Side-chain substitutions in a minibinder against a Planctomycetota nucleotidyltransferase

The starting design is a 64-residue minibinder modelled against a nucleotidyltransferase from Planctomycetota, possibly a single domain of that enzyme. All structures and outcomes here come from a prediction model, and real binding may differ.

Target sequence: MEQTKLMRLIVQVLESLEIPYMITGSHASAYYGEPRFTMDIDIVADLKEEQIDGFITFFQSDEFYCDKETIRTEIKRRGQFNIIHSTSGLKIDIILTKETTFSKTEFSRRKRESLFIDKKANFTTPEDVIIKKMEFYKEGGSEKHLRDITGILKISGDVLDMNYIAQWADRLGIRVIWDAVLRRLKE

Starting design: FTHEWYARKLRALLEYVDNNPGAEPILEEIREYIIYKHEQGDITDEQFEELMKLVNEVEEKIAQ

In silico complex, binder last:
Amino acid sequence: MEQTKLMRLIVQVLESLEIPYMITGSHASAYYGEPRFTMDIDIVADLKEEQIDGFITFFQSDEFYCDKETIRTEIKRRGQFNIIHSTSGLKIDIILTKETTFSKTEFSRRKRESLFIDKKANFTTPEDVIIKKMEFYKEGGSEKHLRDITGILKISGDVLDMNYIAQWADRLGIRVIWDAVLRRLKE
Amino acid sequence: FTHEWYARKLRALLEYVDNNPGAEPILEEIREYIIYKHEQGDITDEQFEELMKLVNEVEEKIAQ
Repeated sequence: MEQTKLMRLIVQVLESLEIPYMITGSHASAYYGEPRFTMDIDIVADLKEEQIDGFITFFQSDEFYCDKETIRTEIKRRGQFNIIHSTSGLKIDIILTKETTFSKTEFSRRKRESLFIDKKANFTTPEDVIIKKMEFYKEGGSEKHLRDITGILKISGDVLDMNYIAQWADRLGIRVIWDAVLRRLKE
Repeated sequence: FTHEWYARKLRALLEYVDNNPGAEPILEEIREYIIYKHEQGDITDEQFEELMKLVNEVEEKIAQ
């Protein structure tokens, strides 16, 4: 199974079951910023306990590794679980929605974008990708996150709400990172 | 997205090619969107020709 087919499958499942979701992570970063190959599928979803049985029916074949009790546990913890396509090793990471103010704001801002020519899907926003990458940089210090932010600013910068990013950078205690990114962009 | 956005994506891809497997599928996706946008009337014939020149540059670099 190709990554494109797996992405199409998970989006179709979530939409057919009316599970709110958004594509995030490396796909969203590459969509708004510097193009790059990415194998992982990262999705934030509001999957509820009563929806588990319907959801898992699409992944019960021996092609997939997907554990129902793990899903139930992670819904209760607001954690994450994965679905693995056994022969390809491709992985879908389902991240359950969080209760923090930023996480609720990000999810509420999700927007319809072109996943493929013939298929639209819900994505996080480019501003929220930038904010999340600044948080990741604060936690782990990887220059990769700053490069991804710079790419989004260079490619999609004319459509970004810069005041929104600055306000959240203040609220989240990452304004120093945001200021450094902006100085670096102007060099 | 505007034709300028696609041009910025293609220039970024041109720099990516040297160090990365998988540039060809990315280029084909961008090409498909450019063709689609042109067919919908969202970009002009001149804008389309400019973008296709960039597509050809990336394609040539992949072939190296």

The binder sits mainly on two of its helices. Along the first, Trp5, Arg8 and Lys9 gather around target Ile155, while Ala12, Leu13 and Tyr16 follow the target loop from Pro35 to Phe37. From the second, Ile26 meets the same loop, and Tyr33 and Tyr36 lie against the target segment from Ser114 to Ile117. Each design is compared with the reference, the best so far, and substitutions always refer to the binder.

Lys9Arg makes the design less likely to bind, by the model. Lys9 hydrogen bonds to the backbone of target Ala30, Tyr31 and Gly33 and rests against Pro35 and Ile155. Arginine keeps those bonds but loses Ile155, and binder Leu13 leaves target Pro35, suggesting that the broader charged tip fits poorly.

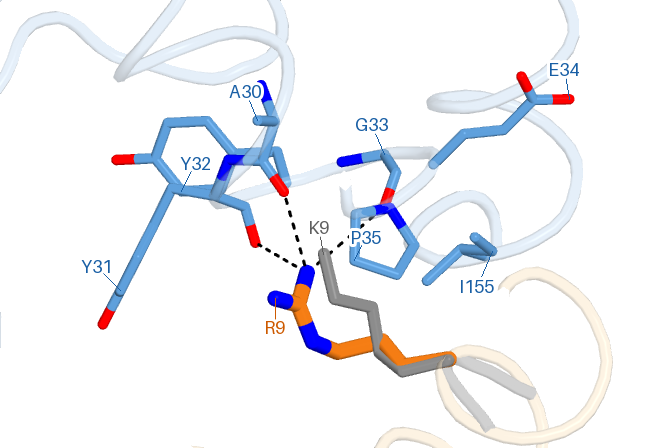
Lys9Arg near target Ala30, Tyr31, Gly33 and Ile155, with the old side chain gray, the new one orange and target residues blue. Here and below, any dashes link polar atoms that lie close in one sampled model; the text goes by what most predictions agree on, which may be fewer bonds.

Leu13Tyr with Pro21Trp is far inferior by the score, and the model cannot place the binder with confidence. Leu13 lies on target Pro35, where tyrosine may be too large. Pro21 has no steady target contact but could help shape a binder loop, so either change might be responsible.

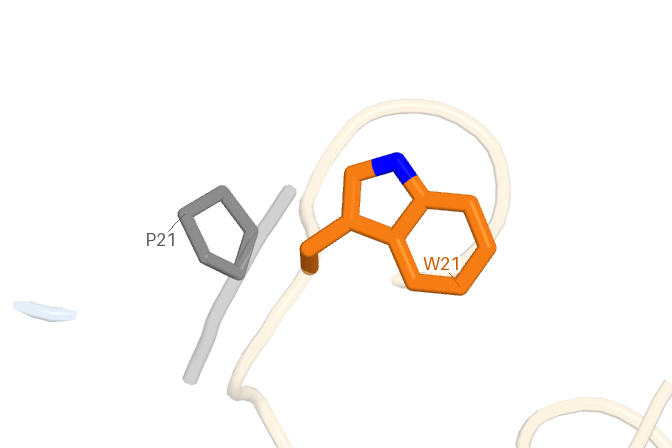
Pro21Trp overlaid on the reference pose, with no target residue close enough to draw.

With Arg8Ser, the model finds binding much less likely and gives no reliable placement. Arg8 forms a salt bridge with target Asp158, and both lies against Ile155 and hydrogen bonds to its backbone. Serine is uncharged and probably too short for these roles.

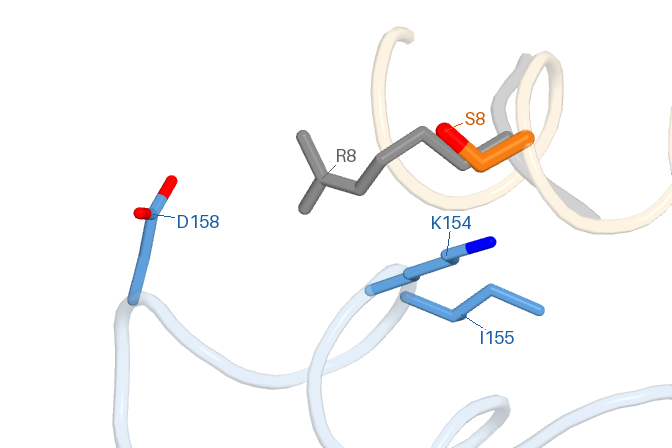
Arg8Ser beside target Lys154, Ile155 and Asp158.

Asn19Glu with Ile26Val is superior by the score and becomes the reference. Asn19 has no steady partner, whereas glutamate forms a salt bridge with target Arg147. The smaller valine keeps target Pro35 and Arg36 and adds Phe37. Binder Ile30 now touches Pro35, and Tyr16 trades its hydrogen bond to the Phe37 backbone for contact with target Glu34. Charge pairing and repacking could both contribute.

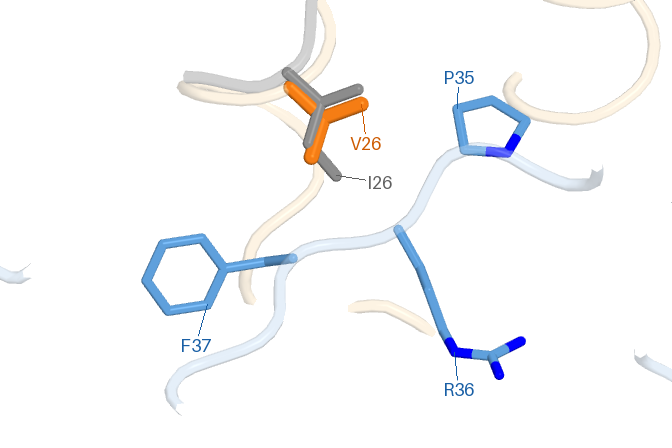
Ile26Val beside target Pro35, Arg36 and Phe37.

Combining Phe1Pro and Tyr33Leu gives an inferior score. Proline gives up the contact of Phe1 with target Tyr31. Tyr33 covers target Ser114, Phe116 and Ile117 and hydrogen bonds to the Ser114 backbone, while leucine reaches only Ile117. Both changes remove an aromatic surface, and their costs cannot be separated.

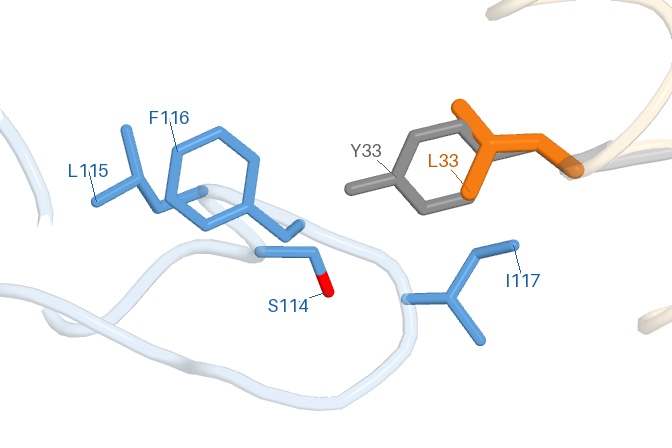
Tyr33Leu beside target Ser114 to Ile117.

A design carrying Lys9Glu and Asn20Gln is much less likely to bind, by the model, and its position is uncertain. Glutamate cannot donate the hydrogen bonds that lysine makes to the target backbone, and its negative charge would be expected to repel carbonyl oxygens. Lengthening Asn20, which touches target Arg36 in the reference, may also matter.

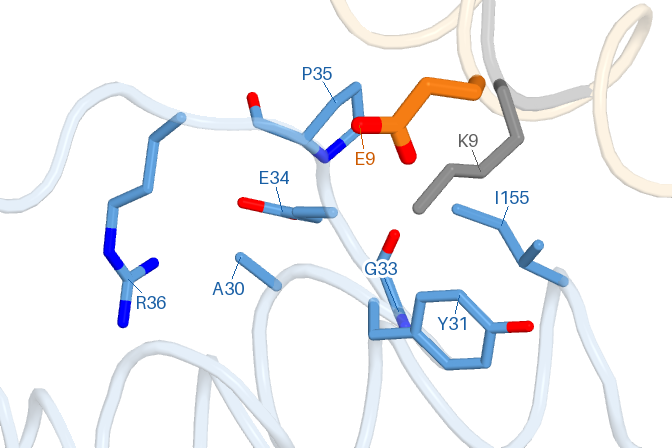
Lys9Glu overlaid on the reference pose, near target Ala30, Tyr31, Gly33 and Pro35.

Lys9Asn alone is far inferior by the score, again without a dependable pose. Asparagine can donate hydrogen bonds but is short and neutral. Taken with arginine and glutamate, it suggests that this site needs the reach, charge and compact tip of lysine together.

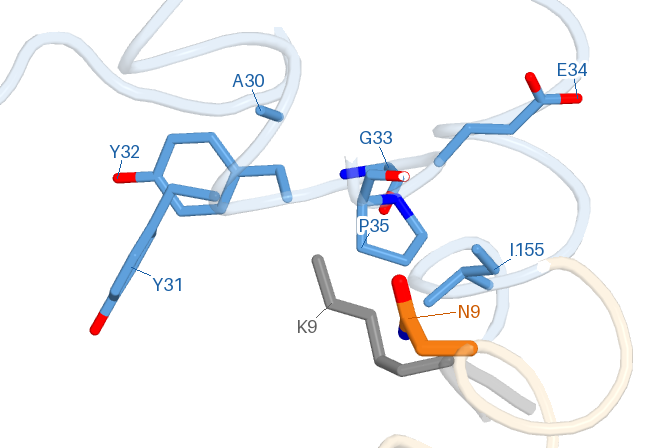
Lys9Asn overlaid on the reference pose, near target Ala30, Tyr31, Gly33 and Ile155.

Arg8Met lowers the modelled likelihood of binding. Methionine still rests on target Ile155 but loses the backbone hydrogen bond and the salt bridge to Asp158. The loss is milder than with serine on the earlier reference, suggesting that both the long chain and the charged end of arginine count.

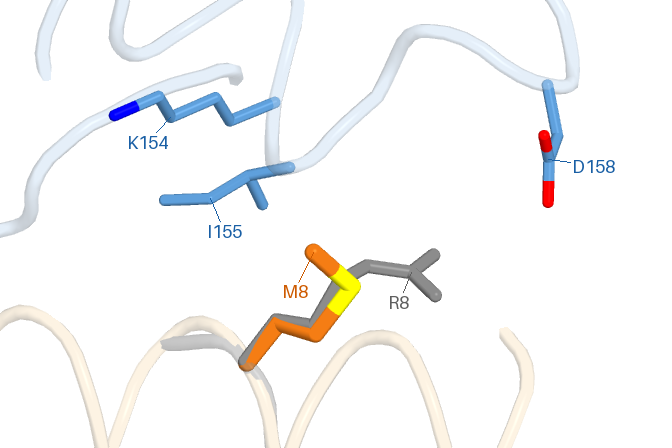
Arg8Met beside target Lys154, Ile155 and Asp158.

Val26Phe with Ile30Trp scores as far inferior, leaving the binder with no trustworthy placement. Both original residues touch target Pro35, and Val26 also meets Arg36 and Phe37. Two large aromatic side chains may crowd this loop or disturb the binder's own packing.

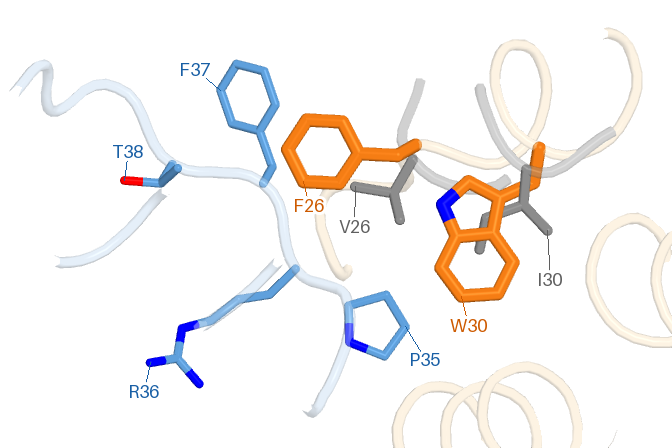
Val26Phe and Ile30Trp overlaid on the reference pose, near target Pro35 to Thr38.

Trp5Tyr with Tyr16His is much less likely to bind, according to the model. Tyr5 stays on target Ile155 but exchanges the tryptophan's hydrogen bond to Ser156 for one to the Tyr31 backbone. His16 keeps target Glu34 and adds packing and a hydrogen bond with Arg147. These contacts do not explain so large a drop.

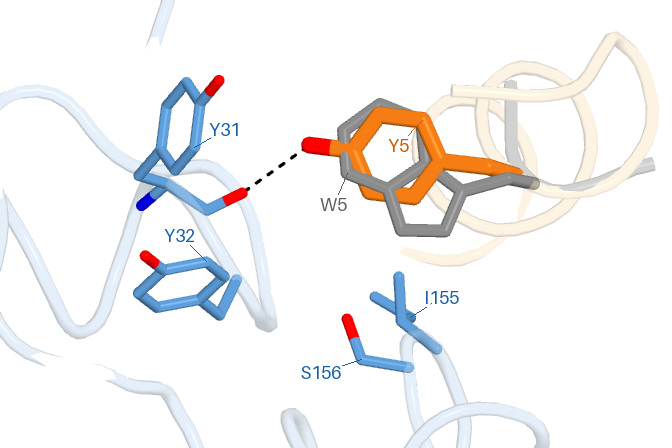
Trp5Tyr among target Tyr31, Tyr32, Ile155 and Ser156.

For Leu13Arg with Val26Ile, the score is far inferior and no clear pose emerges. Arginine puts a charge where leucine meets the nonpolar ring of target Pro35. Isoleucine, also facing that loop, was accommodated in the starting design, so suspicion falls more on arginine, though neither is isolated.

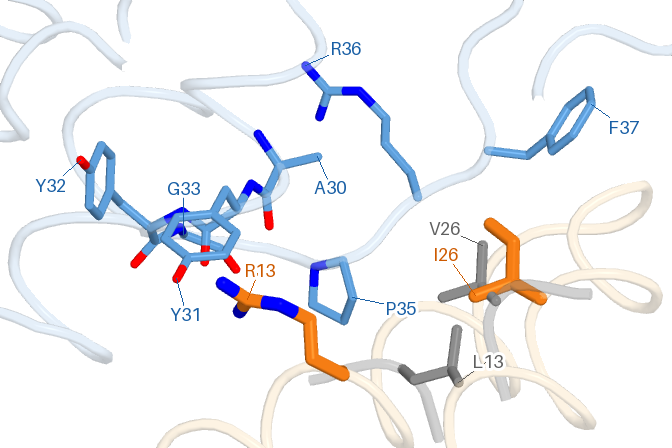
Leu13Arg and Val26Ile overlaid on the reference pose, near target Pro35, Arg36 and Phe37.

Phe1Ser leaves the design much less likely to bind, by the model, which cannot settle on a placement. Serine has no ring to lay against target Tyr31. Yet the design with proline here also lost that contact and suffered less, so lost packing is probably only part of the cause.

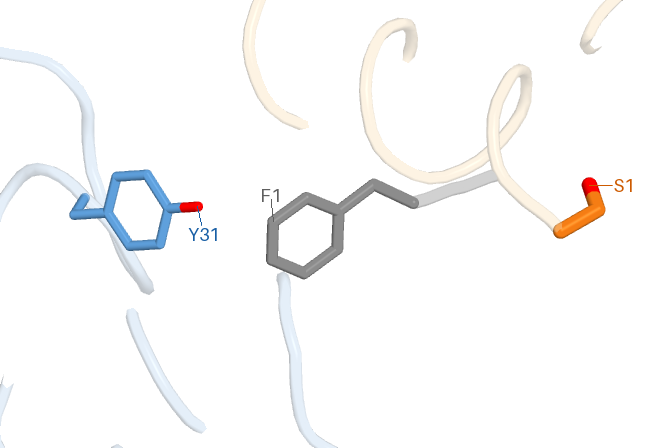
Phe1Ser overlaid on the reference pose, near target Tyr31.

Glu32Tyr is far inferior by the score, with the binder's position left in doubt. Glu32 only grazes target Ile117, so its contacts offer little explanation. The bulky ring or the missing charge may be unsettling.

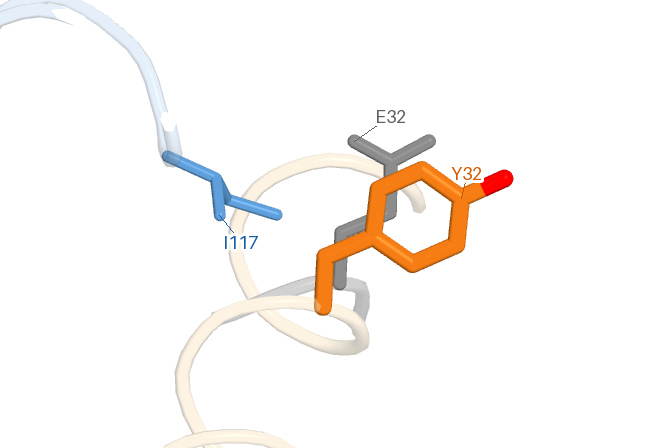
Glu32Tyr beside target Ile117.

With Leu13Glu and Asn20Lys, predicted binding becomes much less likely and the pose is unreliable. Glutamate brings a charge to target Pro35, and lysine puts a positive charge near target Arg36. Either could be unfavorable.

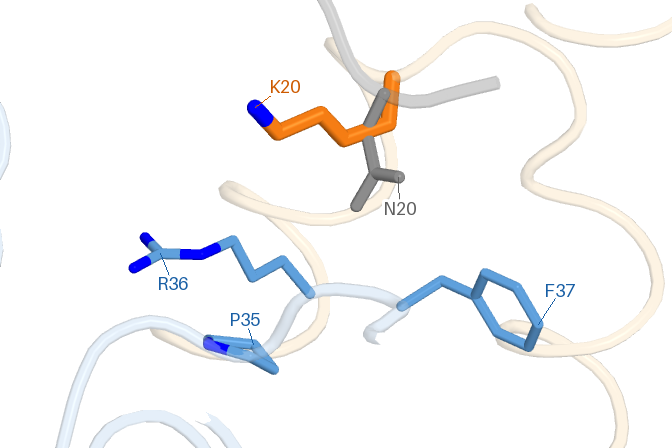
Asn20Lys overlaid on the reference pose, near target Pro35, Arg36 and Phe37.

Leu14His with Tyr16Met is more likely to bind, by the model, and both are carried into the new reference. Position 14 has no steady target contact before or after. Where tyrosine touches only target Glu34, methionine spans Glu34, Pro35 and Arg36, although binder Val26 loses Arg36 and Ile30 loses Pro35. The flexible methionine may follow the loop better, but histidine could also contribute indirectly.

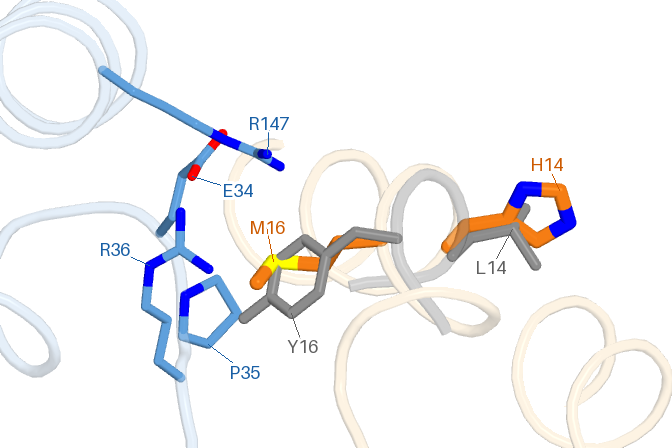
Tyr16Met and Leu14His, shown with target Glu34, Pro35, Arg36 and Arg147.

Glu32Asp leaves the score about unchanged and is not kept. Like glutamate, aspartate just brushes target Ile117. Set beside the tyrosine result, this suggests that a modest acidic side chain suits the position and its exact length matters little.

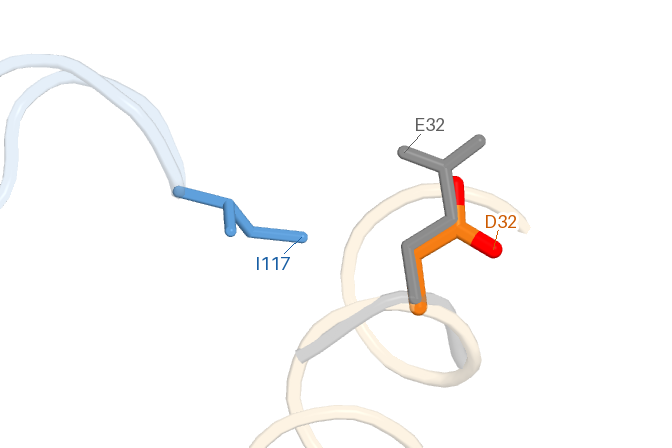
Glu32Asp beside target Ile117.

Pairing Arg8Met with Tyr33Gln yields a far inferior score. Methionine again keeps only its packing on target Ile155. Glutamine touches only target Ile117, losing the tyrosine's packing on Ser114 and Phe116 and its backbone hydrogen bonds from Ser114 to Phe116. Binder Asn20 regains target Arg36. Arg8Met alone cost less on an earlier reference, so glutamine probably adds to the loss.

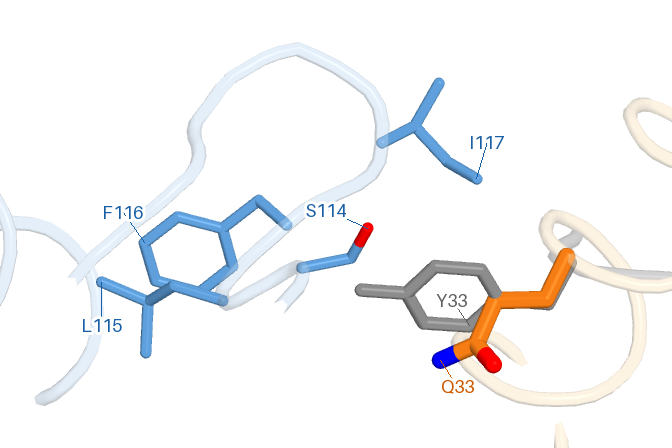
Tyr33Gln beside target Ser114 to Ile117.

Tyr33Phe is superior by the score and is kept. Removing the hydroxyl ends the hydrogen bonds to the target backbone, but the ring still covers Ser114, Phe116 and Ile117. Since leucine and glutamine reach only Ile117, the ring appears to be what matters. The hydroxyl's bonds may not repay the cost of taking it out of water.

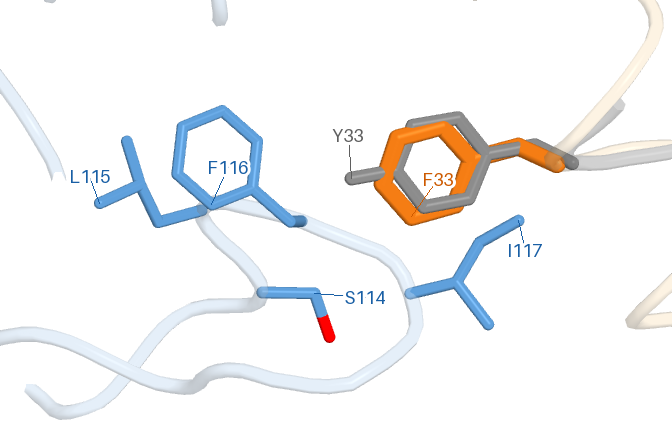
Tyr33Phe beside target Ser114 to Ile117.

The best design overall carries Leu14His, Tyr16Met, Asn19Glu, Ile26Val and Tyr33Phe. By the model it is far more likely to bind than the start, and its interface is confidently predicted.

Final design: FTHEWYARKLRALHEMVDENPGAEPVLEEIREFIIYKHEQGDITDEQFEELMKLVNEVEEKIAQ

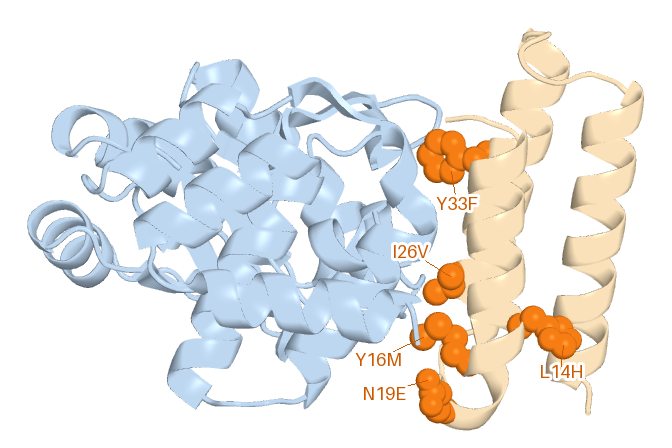
The final complex, with the target pale blue, the binder pale orange and side chains that differ from the start as orange spheres.

The predictions favor a binder that keeps Lys9 against the backbone of target Ala30, Tyr31 and Gly33, and Arg8 across target Ile155 and Asp158. Nearby, they favor Phe1 on target Tyr31 and, less certainly, Trp5 on target Ile155 and Ser156. At position 33 they prefer a nonpolar aromatic ring over target Ser114, Phe116 and Ile117, with Tyr36 alongside.

The target loop around Pro35 appears to want moderately sized nonpolar side chains, here Leu13, Met16 and Val26, with an acidic Glu19 reaching target Arg147, though these preferences rest on paired substitutions. The model disfavors short or uncharged residues at binder positions 8 and 9, even arginine at 9, and tyrosine at 32. Charge or bulk at 13, large rings at 26 and 30, and loss of the ring at 33 also appear only in designs with poorer predictions.